# Minibinder design against bacterial ribonuclease P protein

The target was the protein component of bacterial ribonuclease P, the enzyme that trims the 5′ leader from precursor tRNA. Its site combined a helix and a neighbouring sheet, with hydrophobic side chains bordered by basic ones.

Target sequence: MGSYSFPKTERLLKRADFLKLSRSGRTKQTRYFIAAMLGSETDTTRLGITVSKRVGNAVERNRIKRIVRDYYRLNRDTISGNRDINIIARKYVASLNNREVRDELGKLFKKIVRSDG

Starting minibinder, 68 residues: ENEEDREAKEFFREKFANSQDIVGVPVSEIEKMSLRQLMKLYVKLMKKIGDKEGQAMGLYMIIMYEDQ

Modelled complex:
């Protein structure tokens, strides 16, 4: 919860959205993260964060979720348009300290921005 | 089997039908595959054709499916 506000669900792209994503969405990945994106039919951008159980225990997963939320909040304006975005942290992220996680998110966001044109 | 799983399987089967010579798996075997098996086959196909976005999509689907 902290000092920022999110929708009450942490997961904006449900399993049923597979088909929408495959037909009209975009996905980008690094070694550490996957971003899945759909154009939003609302006038808002929504973020979902999924941290694989393979990353670690609840403390480690919550560390990663916090860093991703903070990064997104500070950098969301670099992503054009209203988007439904789900960011998955892959198991490899567990080996990274906080600065390294932010650096890898920077690489992910560059891929997203570059593909937008 | 719920409606979402049926629709997802149809998506994969359509993709494999368009790439039969690359997939290397008979249609009869594809029709027997679980959704998890289809997702894994999809990632292999995307890797073979060099479709990095398709690889990311397939990995996303597997992770979301297994993390239930």
């Amino acid at each position: 919860m902290g000092s920022y506000s999110f929708p009450k669900t942490e997961r904006l792209l449900k399993r049923a959205d597979f088909l929408k994503l495959s037909r009209s969405g975009r996905t980008k990945q690094t070694r550490y993260f996957i971003a899945a994106m759909l154009g939003s039919e609302t006038d808002t951008t929504r973020l979902g964060i999924t941290v694989s159980k393979r990353v670690g225990n609840a403390v480690e997963r919550n560390r990663i979720k916090r860093i991703v939320r903070d990064y997104y909040r500070l950098n969301r304006d670099t992503i054009s348009g209203n988007r439904d975005i789900n960011i998955i942290a892959r198991k490899y992220v567990a080996s990274l300290n906080n600065r390294e996680v932010r650096d890898e998110l920077g690489k992910l966001f560059k891929k997203i921005v570059r593909s937008d044109g | 089997e719920n409606e979402e799983d049926r629709e997802a399987k149809e998506f994969f089967r359509e993709k494999f039908a368009n790439s039969q010579d690359i997939v290397g798996v008979p249609v009869s075997e594809i029709e027997k595959m679980s959704l998890r098996q289809l997702m894994k086959l999809y990632v292999k196909l995307m890797k073979k054709i060099g479709d990095k976005e398709g690889q990311a999509m397939g990995l996303y689907m597997i992770i979301m499916y297994e993390d239930q």

Binder helix 4 made most of the initial contacts, from E53 at target R26–K28 to M64 at target T50 and I88, while F11 in helix 1 rested on target L19 and S22. All structures and binding effects here were computed, not measured. Each round introduced substitutions into the template, meaning the best design up to that point.

Round 1. E7D and F11Y altered helix 1, where E7 had no stable contact and F11 touched target L19 and S22. Predicted affinity was essentially unchanged, and the template stayed. D7 remained unengaged, while Y11 lay against target F18 and L19, apparently trading one contact for a comparable one.

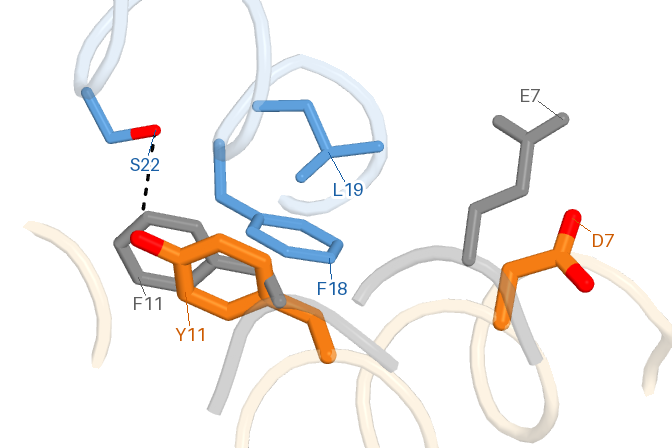
F11Y and E7D with target F18, L19 and S22, showing old side chains in gray, new ones in orange and target residues in blue. Each close-up shows one of several predicted models, with close polar atoms joined by dashes; the text counts only contacts that most of the models share.

Round 2. D5S and A8V in helix 1 accompanied E53M in helix 4 and Q68L at the C-terminus. Only E53 had been well engaged, forming salt bridges with target R26 and K28 and hydrogen bonds with T27. The variant underperformed in silico and was dropped. It could not be placed reliably on the target; losing the salt bridges was one possible cause.

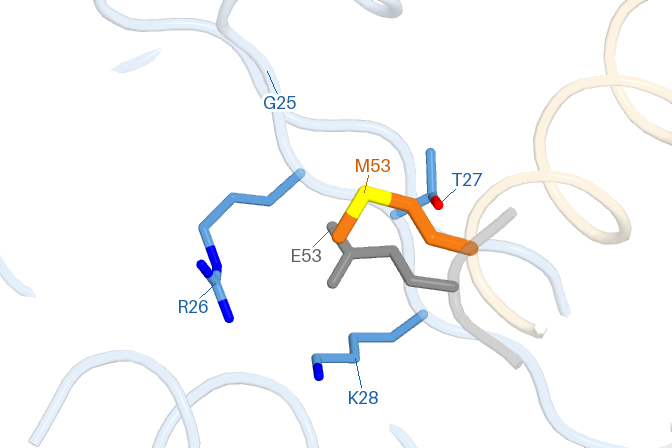
E53M with target R26, T27 and K28.

Round 3. Y60F and Y65G changed helix 4. Y60 had contacted target L21, I34, A36 and I88 and hydrogen-bonded to N86, whereas Y65 had no lasting partner. The predicted effect was neutral, and neither was kept. F60 retained much of the packing, suggesting that the hydroxyl was dispensable on this largely nonpolar patch.

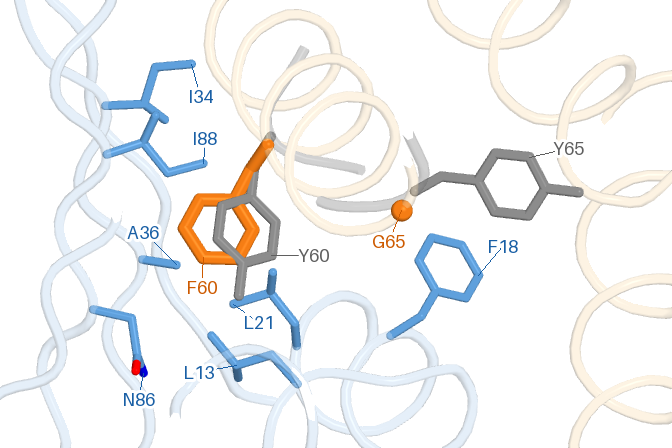
Y60F and Y65G with target I34, A36, N86 and I88.

Round 4. A56H replaced a helix 4 alanine that sat against target T27 and Q29. Predicted affinity decreased sharply, so alanine stayed. No dependable binding mode emerged, probably because an imidazole ring could not fit where a methyl group had met the strand.

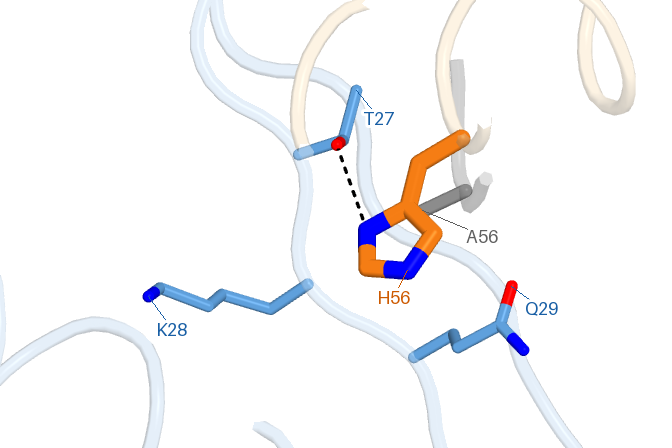
A56H with target T27, K28 and Q29.

Round 5. F11Y was paired with E66Y in helix 4. F11 had touched target L19 and S22, and E66 had only grazed R54. The variant finished level in the prediction and was not adopted. Y11 added target F18 to its contacts and Y66 found no partner, so the extra aromatic contact brought no evident net benefit.

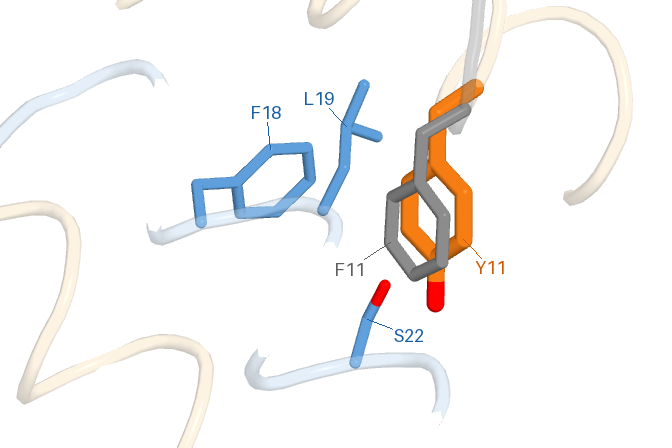
F11Y with target F18, L19 and S22.

Round 6. Y60R exchanged the tyrosine covering target L21, I34, A36 and I88 for arginine. It was predicted to weaken binding greatly and was discarded. The modelled complex was uncertain, but burying a charge among aliphatic side chains was the likely penalty.

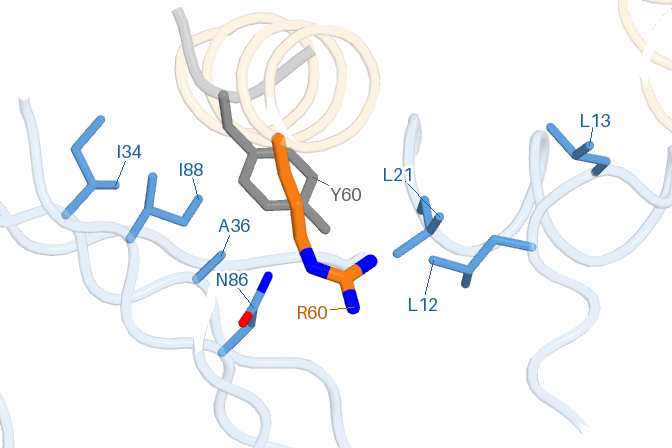
Y60R with target L21, I34, A36 and I88.

Round 7. E4L in helix 1 came with A56N, M57T and M61I in helix 4. E4 had been unengaged; on the target, A56 had touched T27 and Q29, M57 had met L21, S22 and T27, and M61 had met F18. The set came out behind in the prediction and was dropped. No trustworthy arrangement was found. Crowding at position 56 would fit round 4, though the other substitutions could have contributed.

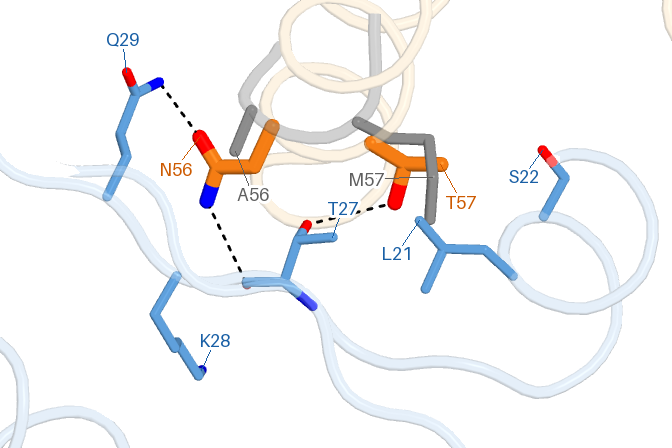
A56N and M57T with target L21, S22, T27 and Q29.

Round 8. E53Y and Y60W replaced the glutamate paired with target R26 and K28 and the tyrosine over target I34 and I88. The predicted effect was negative, leaving the template in place. Without a reliable model, lost charge pairing could not be distinguished from excess bulk as the cause.

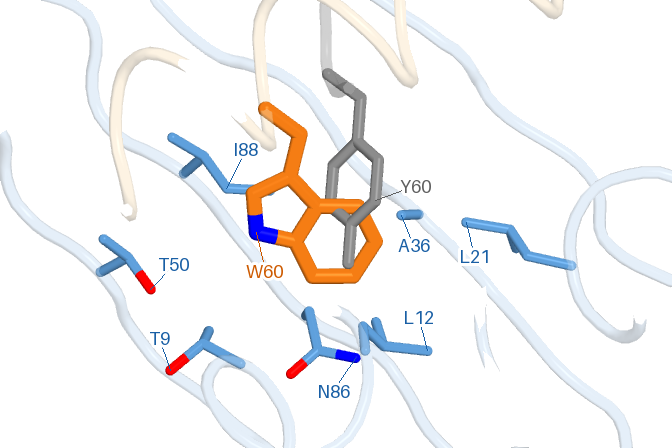
Y60W with target L21, A36, N86 and I88.

Round 9. M57L altered the helix 4 residue lying against target L21, S22 and T27. Predicted affinity increased, and the variant became the template. L57 kept L21 and S22 but lost T27, while binder D5 gained a salt bridge to target R15. Leucine, being less flexible than methionine, may have filled this spot at a lower entropic cost.

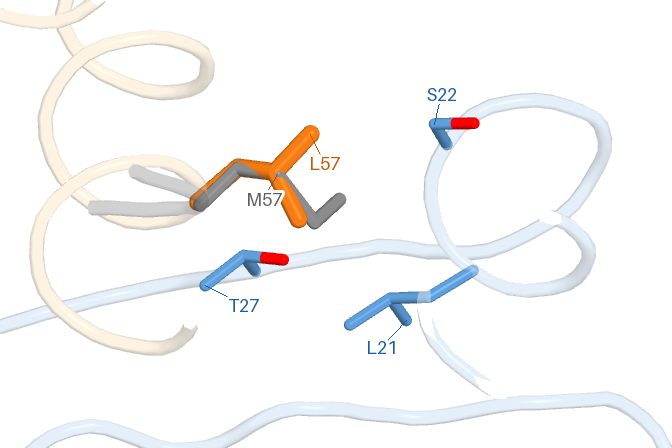
M57L with target L21, S22 and T27.

Round 10. L59H and D67N changed helix 4. L59 had brushed target Q29, I34 and R90, and D67 had skimmed target R11 and V51–K53. The pair outperformed the template in silico and was carried forward. H59 hydrogen-bonded to Q29 and leaned on R90, while N67 hydrogen-bonded to the backbone of V51 and K53. Unlike a carboxylate, an amide can donate to backbone carbonyls, which plausibly contributed.

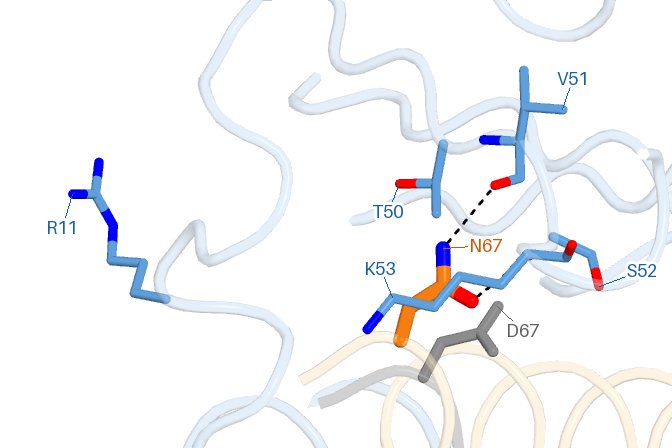
D67N with target V51, S52 and K53.

Round 11. E53Y and H59Y put tyrosines in place of the glutamate bridging target R26 and K28 and the histidine bonded to target Q29. The variant fell far behind in the prediction and was rejected. Y53 hydrogen-bonded to the backbone of target L21 and G25, and Y59 still touched R90. These contacts apparently could not make up for the lost salt bridges and Q29 bond.

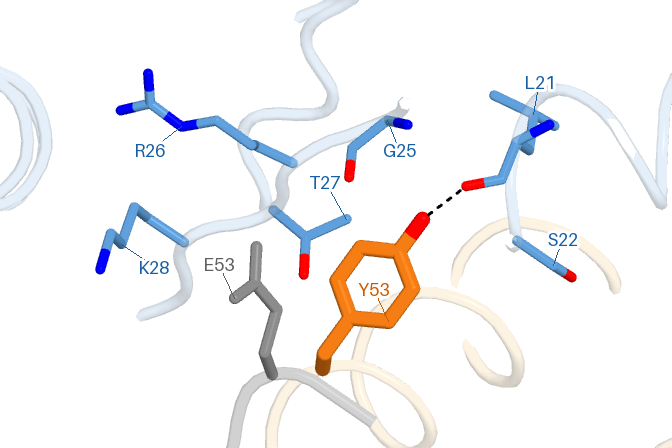
E53Y with target L21, G25, R26 and K28.

Round 12. A8I in helix 1 was combined with Y60I. A8 had scarcely reached target F18, while Y60 had covered the patch around target I34 and I88. Together they were predicted to strengthen binding, and both entered the template. I8 settled against F18, and I60 kept I34 and I88. Better hydrophobic fit seemed likely, although neither substitution was tested alone.

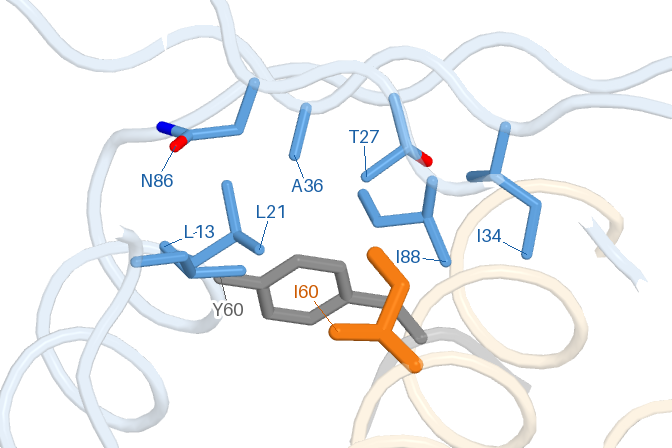
Y60I with target L21, I34, A36 and I88.

Round 13. N67D restored aspartate where asparagine had bonded to the backbone of target V51 and K53. The predicted effect was strongly negative, so N67 remained. D67 held K53 through its own backbone but lost the side-chain hydrogen bonds. Because the two residues are nearly identical in size, this pointed to the amide donor as the important feature.

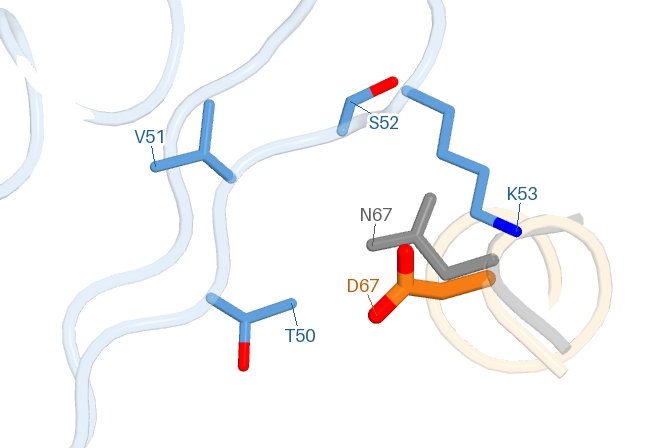
N67D with target V51, S52 and K53.

Round 14. R36M in helix 3 joined K52P, E53D and Y65L in helix 4. R36 and Y65 had been unengaged, the K52 backbone had bonded to target Q29, and E53 had engaged target R26 and T27. Predicted affinity increased, and all four were kept. P52 preserved the Q29 bond, D53 formed its salt bridge with target K28 instead, L65 grazed target R15, and M36 stayed clear. Proline may have stabilized the start of helix 4, but individual contributions were unresolved.

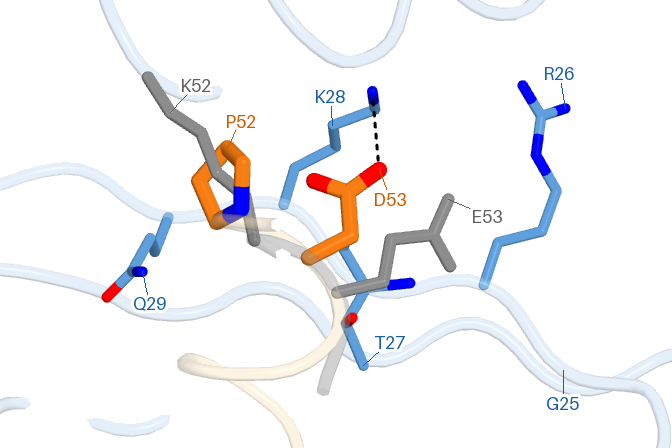
E53D and K52P with target R26, T27, K28 and Q29.

Round 15. E7Q neutralized a helix 1 residue in marginal contact with target L19. It came out ahead in the prediction and joined the template. Q7 now rested on L19, while binder F12 reached target S22 and binder A56 reached target I34. A neutral side chain of this length probably lay beside leucine more readily than either acid.

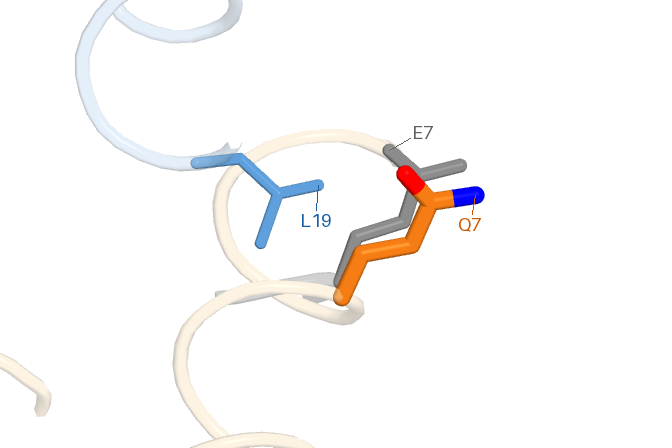
E7Q with target L19.

Round 16. N67A removed the amide bonded to the backbone of target V51 and K53. Predicted affinity decreased steeply, and asparagine was retained. A67 made only a faint contact with K53. Together with round 13, this suggested that the position needed the hydrogen bonds themselves, beyond simply being uncharged.

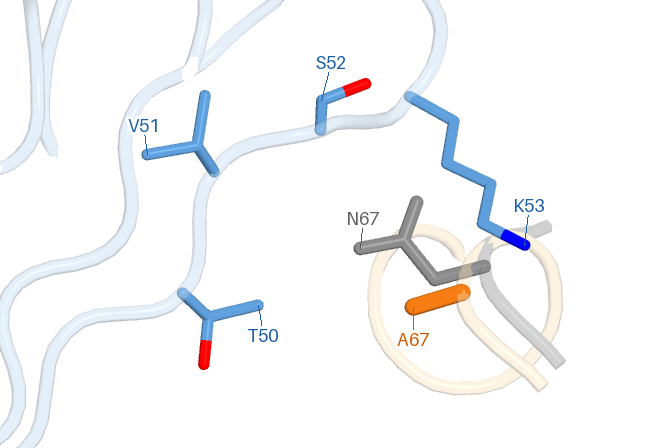
N67A with target V51, S52 and K53.

Round 17. E4D shortened a helix 1 residue touching target R15, and Q55E charged a helix 4 residue at the fringe of target Q29. Predicted binding hardly moved, and the template stood. D4 contacted target R15 and A16, while E55 remained peripheral, suggesting that these edge positions tolerated conservative changes.

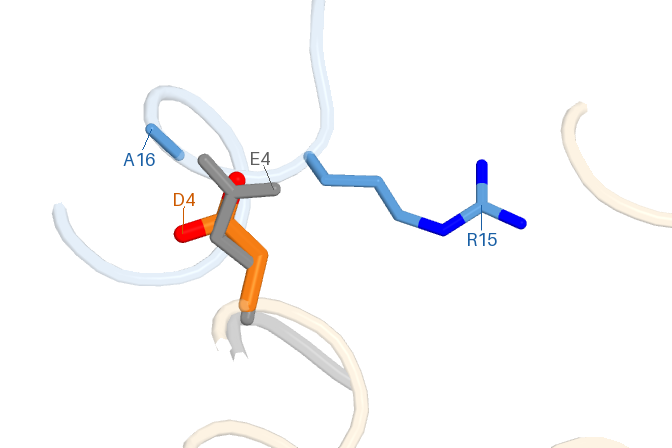
E4D with target R15 and A16.

Round 18. I8N and L65Y replaced an isoleucine nestled among target R15, F18 and L19 and a leucine just reaching R15. The variant underperformed by a wide margin in silico and was dropped. N8 only brushed R15 and F18, binder Q7, F11 and F12 lost contacts, and Y65 stayed marginal. Since earlier templates had carried Y65, loss of hydrophobic packing at position 8 was the likelier cause.

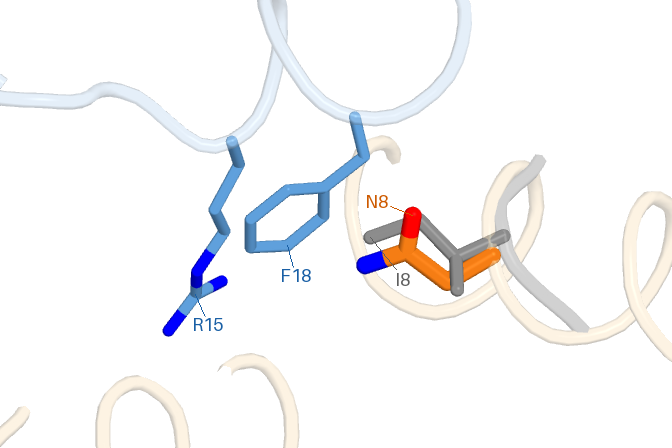
I8N with target R15 and F18, the old binder overlaid on the new pose.

The best design was the template from round 15, which far outperformed the starting design in silico and had a confidently modelled interface. It carried E7Q, A8I, R36M, K52P, E53D, M57L, L59H, Y60I, Y65L and D67N.

Final sequence: ENEEDRQIKEFFREKFANSQDIVGVPVSEIEKMSLMQLMKLYVKLMKKIGDPDGQALGHIMIIMLENQ

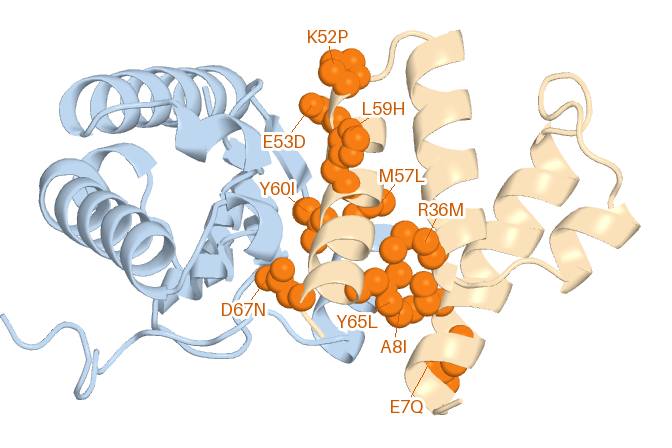
The final complex, with the target in pale blue, the binder in pale orange and side chains that differ from the start as orange spheres.

Overall, the predictions favored a hydrophobic centre with polar anchors at both ends of helix 4. Binder I8, F12, M39, L57, I60, M61 and M64 gathered around target F18, with L57 also meeting target L21 and I60 covering I34 and I88. At one end, the best-supported preference was asparagine at binder position 67, bonded to the backbone of target V51 and K53. At the other, every template kept an acid at position 53 beside target R26 or K28, although that position was never varied alone. Single substitutions favored leucine at 57, glutamine at 7 and retaining the small alanine at 56.

The predictions argued against bulk at binder position 56, arginine at 60, and aspartate or alanine at 67. Less directly, they disfavored a polar residue at 8, tryptophan at 60 and loss of the acid at 53. Despite the target's many basic residues, amides were favored over acids where the binder faced a leucine or exposed backbone.